A minibinder against a Streptomyces histidine kinase/HSP90-like ATPase domain-containing protein

The starting design is a 94-residue minibinder that sits against its target through its second helix and its first two strands. The target is a histidine kinase/HSP90-like ATPase domain-containing protein from Streptomyces, possibly a single domain of it.

Target sequence: MSEARSWASDFLCGLSRMHPPASSDAHDDVLLVVSALSSNAFAFAPGPFTLTLGSTLSGRVHVALTDTNPTEPRPRPFDLNGCGGLGWHLINALAEQTIIGPEVDGKTVHTFLPW

Starting design: SARREAARRRFEAELDAELRRLAREYPGLSDEDLRRIRNSARRSLRYELADAEDEDDDDDALLYFFVAVFFQPEGGTLIGLKIRLTLDRDDDDN

Predicted structure:
């Protein structure tokens, strides 16, 4: 279990007290995206990474991860065994919006999930 | 708007305090590491405030959480901070 997932769970528990999620799946969906982003950074970006979670009371959760690999992520549509690449499919399936921002020596993946 | 500007100022104060704590707790962190953490937190706030730009919300609290995780693969140590920001109407307004 990654520390990033544990920290995200704490954030979401606090958020739920202020702004309960619209569906029972929302909490777990955010955790899945956190895990997928972290796993991609660990597997493909050898430098440090930072993870941020945020929300306003407008009803979205913002999960962003900045790493040191400037190469944009690529889905693997023909990898049906679930090894590698599935993290991107999961992220795109769960996030209602994904934005990739260039950084000086890396990139940031921004995802926005319903809450 | 004045509420968004106040939120930014409070966020910056909280972020600065957390980064100073992190620098003391982990003296091996470079200035570049601290700048990366700071920039990630600021970037996330910028997206949140821009996304709420057209909201007409005069009394709701802006709840804003930041979780930053720093991974150092050479040492294998995860270093992080957590910033929690709740912006409510302040009765002590000066």
């Amino acid at each position: 279990m990654s520390e990033a997932r544990s920290w995200a769970s704490d954030f979401l528990c606090g958020l739920s007290r202020m702004h309960p999620p619209a569906s029972s799946d929302a909490h777990d969906d955010v955790l899945l995206v956190v895990s997928a982003l972290s796993s991609n950074a660990f597997a493909f970006a050898p430098g440090p990474f930072t993870l941020t979670l945020g929300s306003t009371l407008s009803g979205r959760v913002h999960v962003a991860l900045t790493d040191t690999n400037p190469t944009e992520p690529r889905p693997r549509p023909f990898d049906l065994n679930g090894c590698g690449g599935l993290g991107w499919h999961l992220i795109n399936a769960l996030a209602e919006q994904t934005i990739i921002g260039p950084e000086v020596d890396g990139k940031t993946v921004h995802t926005f999930l319903p809450w | 708007s004045a509420r968004r500007e106040a939120a930014r100022r409070r966020f910056e104060a909280e972020l600065d305090a957390e980064l100073r704590r992190l620098a003391r707790e982990y003296p091996g962190l470079s200035d570049e590491d601290l700048r990366r953490i700071r920039n990630s937190a600021r970037r996330s706030l910028r997206y949140e405030l821009a996304d709420a730009e057209d909201e007409d919300d005069d009394d709701d609290a802006l709840l804003y959480f930041f979780v930053a995780v720093f991974f150092q693969p050479e040492g294998g140590t995860l270093i992080g901070l957590k910033i929690r920001l709740t912006l409510d109407r302040d009765d002590d307004d000066n």

Binder helix 2 lies across the target's strands, with Y47 resting on target H62, H110 and F112. Binder R36, R43 and D51 form salt bridges with target D105, E103 and R60, respectively, and strand 1 makes a backbone hydrogen bond from F66 to target L53. All structures and effects on binding described here are computed predictions, not measurements. Each trial edits the baseline, meaning the best design so far, and is compared with it.

Trial 1. F66L, in binder strand 1, has a positive predicted effect. The phenylalanine offers only its backbone hydrogen bond to target L53, whereas leucine keeps that bond and also packs against W7 and F11 on a target helix. The smaller, branched side chain probably fits this aromatic surface better, though the pose also shifts and the contacts of binder helix 2 change. F66L joins the baseline.

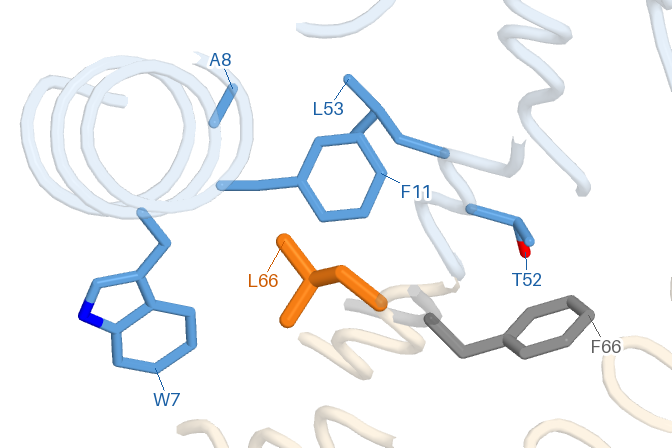
F66L beside target W7, F11 and L53, with the old side chain gray, the new one orange and target residues blue. Throughout, dashed lines are the polar contacts of just the one model drawn; the text counts only contacts that most of the models share.

Trial 2. For V67H, the next position along the strand, the predicted effect is negative. Valine only grazes target T50, L51 and T52. Histidine settles against T52, but binder L66 loses target W7 and binder Y47 loses target E103 and T108. Accommodating the larger ring may cost more than the new contact returns.

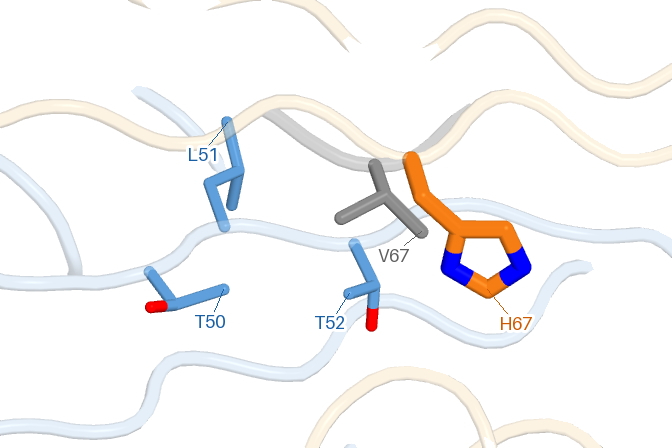
V67H with target T50, L51 and T52.

Trial 3. L66Y puts a ring back at position 66, and the predicted effect is negative. Tyrosine keeps leucine's contacts with target W7, F11 and L53, while binder helix 2 reverts toward its starting contacts. Since phenylalanine also trails leucine, an aromatic side chain seems to seat the binder less well.

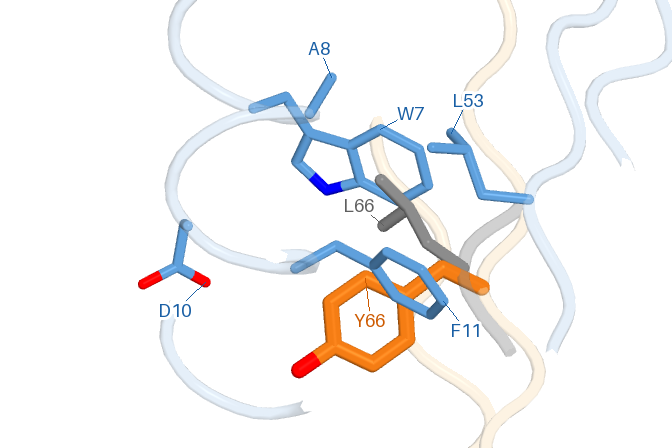
L66Y near target W7, F11 and L53.

Trial 4. The predicted effect of A68V, also in strand 1, is strongly negative. Both residues touch target W7 and form a backbone hydrogen bond with target L51, so the local contacts do not explain the drop. Valine's two extra methyl groups may crowd the tryptophan.

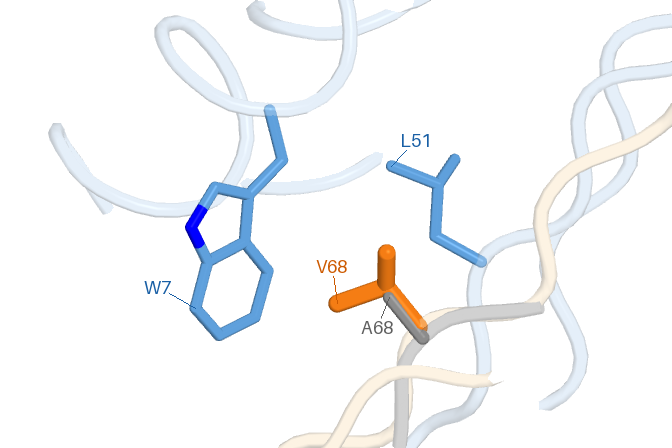
A68V next to target W7 and L51.

Trial 5. E48A shortens a side chain in helix 2, with a positive predicted effect. Glutamate lies against target T52 and hydrogen-bonds to target H62. With alanine the pose shifts, and the residue instead touches target T56 and makes a backbone hydrogen bond with target L57. A small side chain plausibly lets the binder's main chain approach that loop. The baseline now carries F66L+E48A.

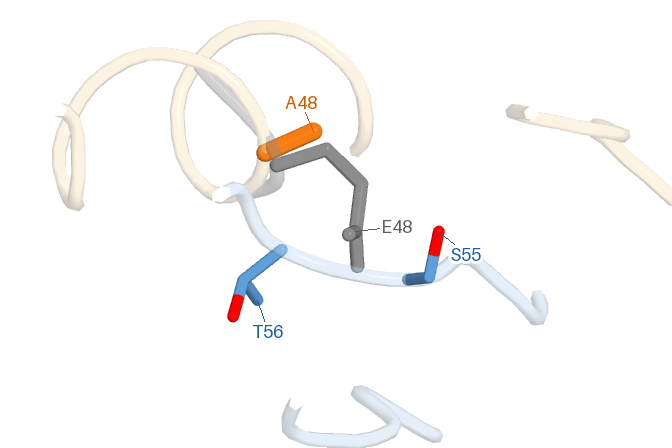
E48A with target S55 and T56, the old binder superimposed on the new pose.

Trial 6. A68S gives a negative predicted effect. In this baseline the alanine only brushes target L51 and T52. Serine reaches target W7 and pairs its backbone with target L53, but binder A48 loses its bond to target L57. The new pairing suggests that strand 1 slips along the target.

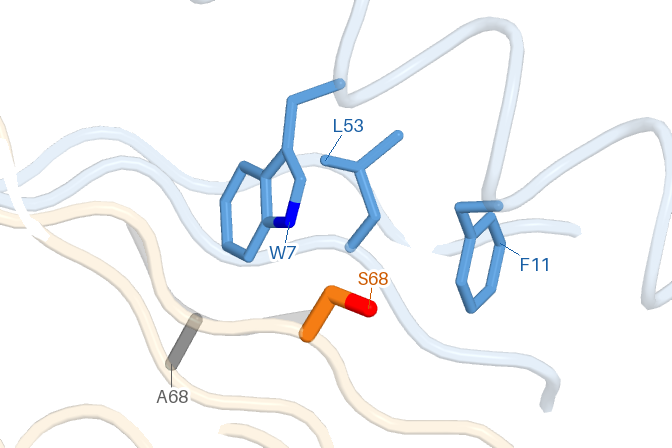
A68S with target W7, F11 and L53, the old binder overlaid on the new pose.

Trial 7. With L49D, in helix 2, the predicted effect is negative. Neither residue makes more than glancing contact with target L57, and the only loss is the packing of binder R43 against target H110. The contacts explain little, though a charge may be unwelcome beside the target's leucine.

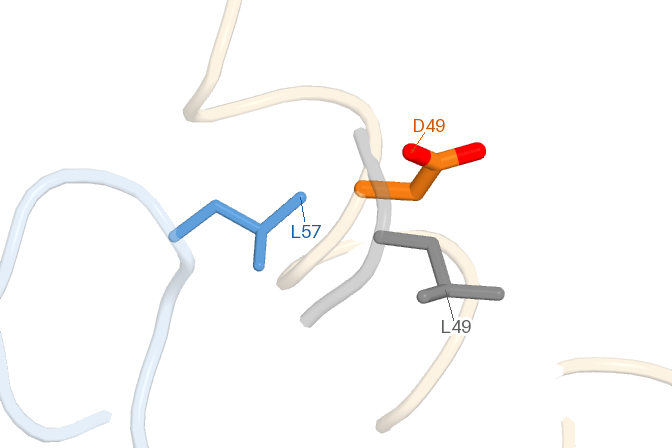
L49D beside target L57.

Trial 8. Y47I, in the same helix, has a negative predicted effect. Tyrosine spans target H62, H110 and F112, while isoleucine holds the two histidines and loses F112. A shorter aliphatic side chain apparently covers this cluster of rings less well.

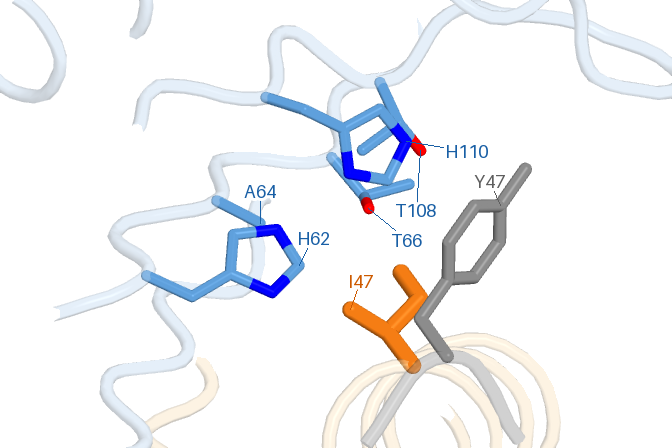
Y47I with target H62, T108 and H110, the old binder superimposed on the new pose.

Trial 9. I37D places a charge earlier in helix 2, and the predicted effect is strongly negative. Isoleucine has no consistent contact with the target, and aspartate merely skims target T50. The interface offers no clear cause; losing a hydrophobic residue may disturb the binder's own fold.

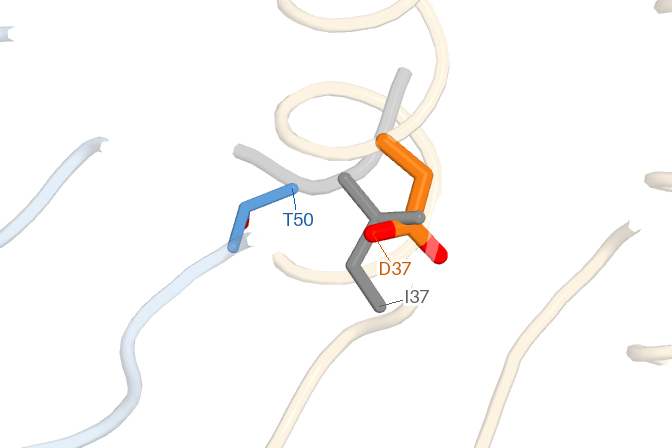
I37D near target T50.

Trial 10. The predicted effect of R43S, also in helix 2, is positive. Arginine hydrogen-bonds to target T66, forms a salt bridge with target E103 and lies against target T108 and H110. Serine keeps only a faint touch on H110, yet in strand 1 binder Y64 gains target G14 and binder F70 gains target L51. Removing the long side chain may let the strand settle more closely. The baseline becomes F66L+E48A+R43S.

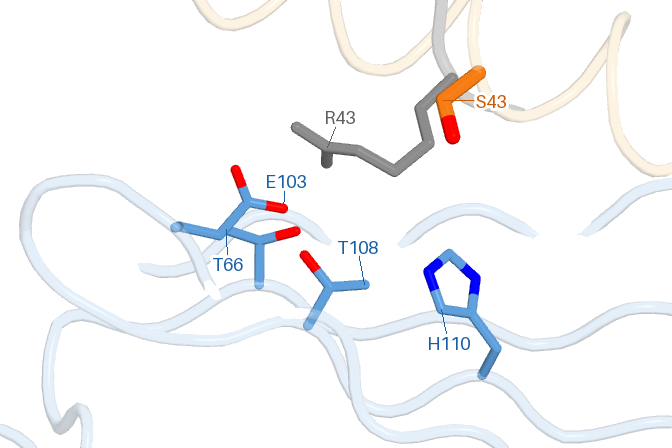
R43S with target T66, E103, T108 and H110.

Trial 11. L66N has a negative predicted effect. Asparagine still touches target F11, but gives up leucine's packing against target W7 and its backbone bond to target L53. The two side chains are similar in size, which suggests that a polar amide is a poor match for this hydrophobic patch.

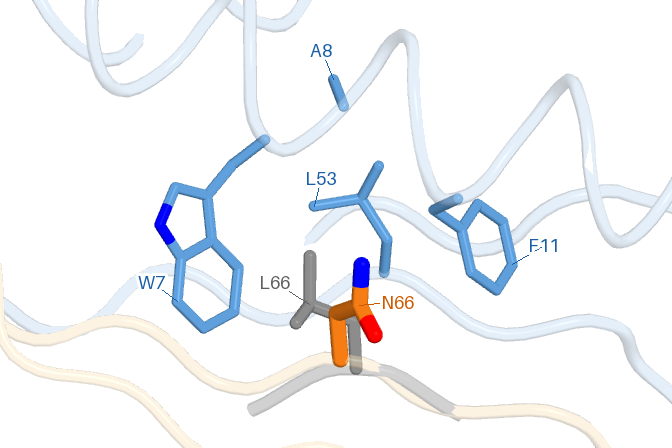
L66N beside target W7, F11 and L53.

Trial 12. For A52L, in the loop after helix 2, the predicted effect is strongly negative. Either residue rests against target L57, but with leucine the neighbouring binder D51 loses backbone hydrogen bonds to target L57 and S58. The added bulk probably pushes the two loops out of alignment.

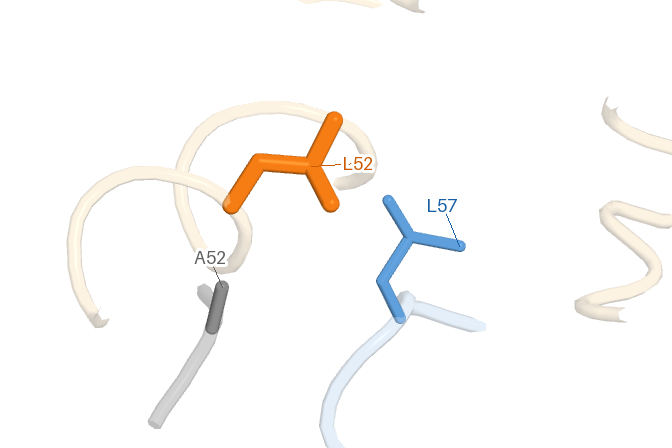
A52L with target L57, the old binder overlaid on the new pose.

Trial 13. A48F brings a strongly negative predicted effect. Phenylalanine spreads over target G54, S55, T56 and H62 but lacks alanine's backbone bond to target L57. Binder L49 also comes away from that leucine, and binder D51 loses its backbone pairing with target L57 and S58. The ring seems to act as a wedge, gaining surface at the expense of the loop contacts.

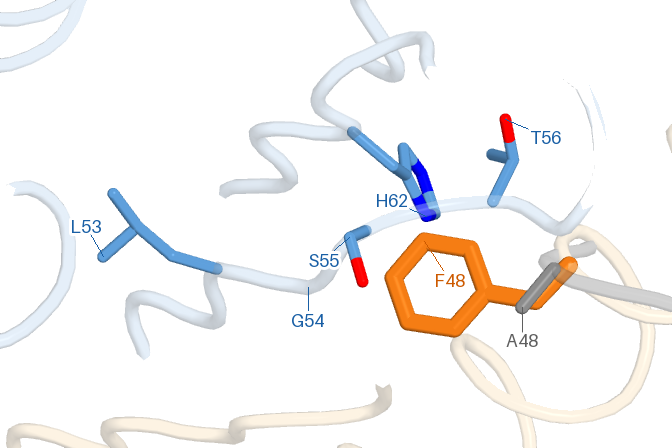
A48F with target G54, S55, T56 and H62.

Trial 14. L66M swaps in an unbranched hydrophobic side chain, and the predicted effect is strongly negative. Methionine retains target F11 but loses target W7 and the backbone bond to target L53. Binder A48 and D51 lose their backbone bonds to target L57 as well. Leucine's shape, and not just its hydrophobicity, appears to matter.

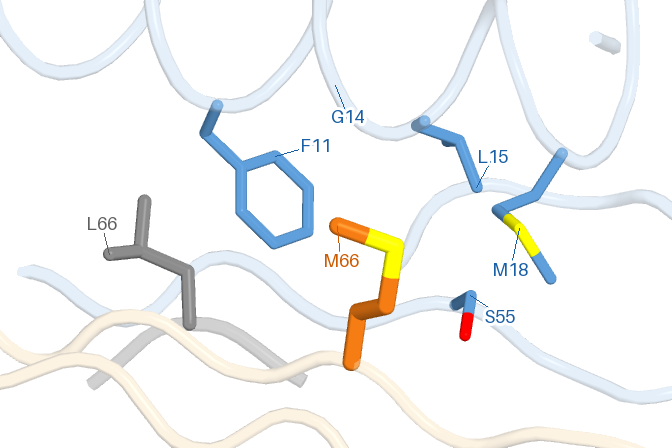
L66M with target F11, G14, L15 and M18, the old binder superimposed on the new pose.

Trial 15. L66Y, now on the baseline that includes E48A+R43S, has a strongly negative predicted effect. Tyrosine leaves target W7 to lie along target F11, G14, L15 and M18, and its backbone bond moves from target L53 to S55. Binder D51 loses its backbone pairing with target L57 and S58. This looks like a two-residue slip of the strand pairing, which the extra packing does not repay.

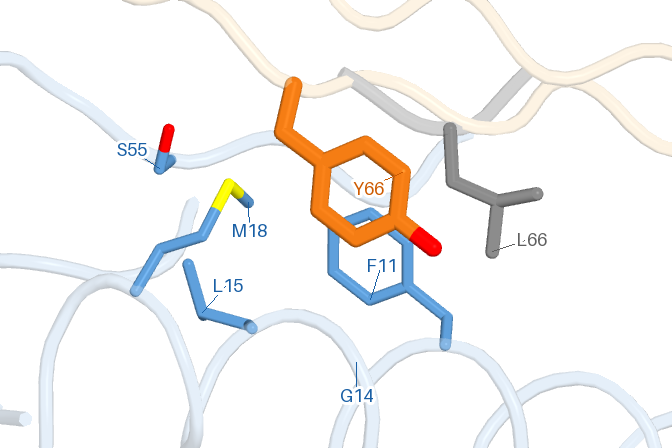
L66Y with target F11, L15, M18 and S55, the old binder overlaid on the new pose.

Trial 16. With A48W the predicted effect is strongly negative. Tryptophan keeps the backbone bond to target L57, adds packing against target T52, L53, G54 and H62, and hydrogen-bonds to that histidine. However, binder L49 loses target L57, and binder D51 loses both its backbone bond to L57 and its contact with target F112. As with phenylalanine, bulk here seems to unseat the residues that follow.

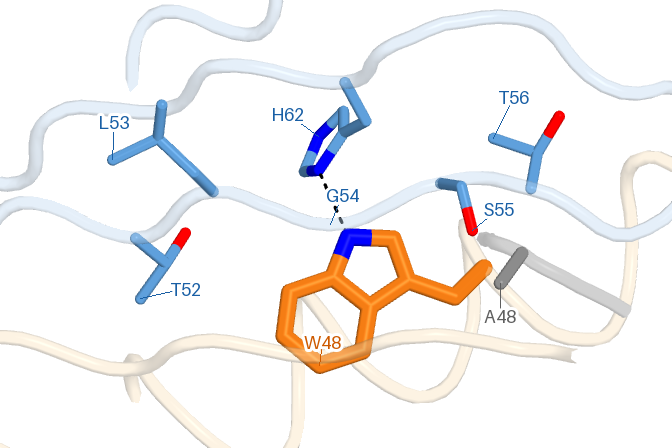
A48W with target T52, L53, G54 and H62.

Trial 17. The predicted effect of D51N, in the loop after helix 2, is strongly negative. Aspartate forms a salt bridge with target R60, hydrogen-bonds to target T56 and S58, pairs its backbone with target L57 and S58, and touches target F112. Asparagine is left just grazing R60 and F112, and binder A48, L49 and A52 all lose their hold on target L57. The shapes are nearly identical, so the negative charge probably anchors this network.

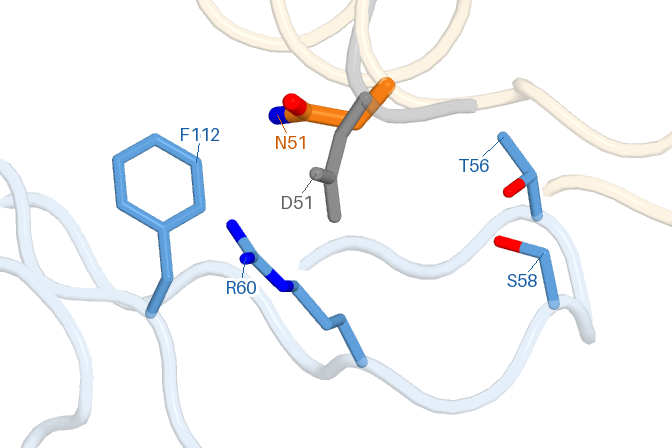
D51N among target T56, S58, R60 and F112.

Trial 18. Y47T gives a strongly negative predicted effect. Threonine still contacts target H62, H110 and F112 but lacks tyrosine's hydrogen bond to H110, and binder D51 loses its backbone pairing with target L57 and S58. Together with Y47I, this suggests that the site prefers a long aromatic side chain to a short, beta-branched one, which is also less comfortable in a helix.

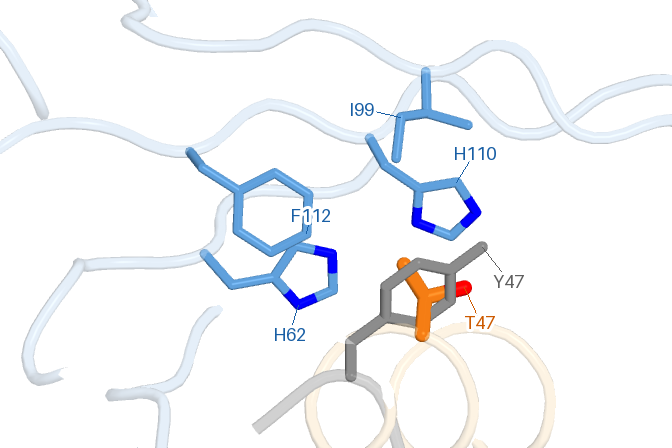
Y47T beside target H62, H110 and F112.

The best design overall is F66L+E48A+R43S. Relative to the start, its predicted effect on binding is strongly positive, and its interface is modelled with confidence.

Final design: SARREAARRRFEAELDAELRRLAREYPGLSDEDLRRIRNSARSSLRYALADAEDEDDDDDALLYFLVAVFFQPEGGTLIGLKIRLTLDRDDDDN

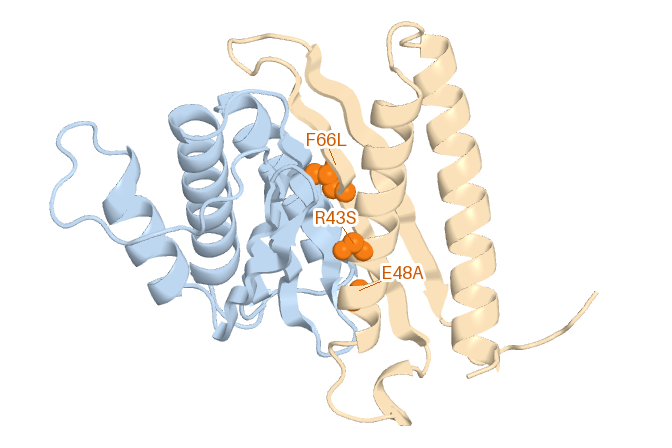
The whole final complex, with the target pale blue, the binder pale orange and the side chains of F66L+E48A+R43S as orange spheres.

Against this target, the predictions favor a binder strand that pairs with the target's backbone: binder Y64, L66, A68 and F70 opposite target S55, L53, L51 and F49, with their side chains against the target helix bearing W7 and F11. Position 66 does best with leucine, ahead of aromatic, polar and unbranched alternatives. Alanine is preferred to valine or serine at 68, and valine to histidine at 67.

They also favor a close fit around target T56 to R60. This calls for a negatively charged aspartate at binder 51, small alanines at 48 and 52, and tyrosine at 47 over target H62, H110 and F112. At binder 43, serine is preferred to arginine despite the lost salt bridge. The things to avoid are bulk at binder 48 or 52, aspartate in place of the hydrophobic residues at 37 and 49, and any extra packing that shifts the strand pairing or costs the backbone bonds to target L57 and S58.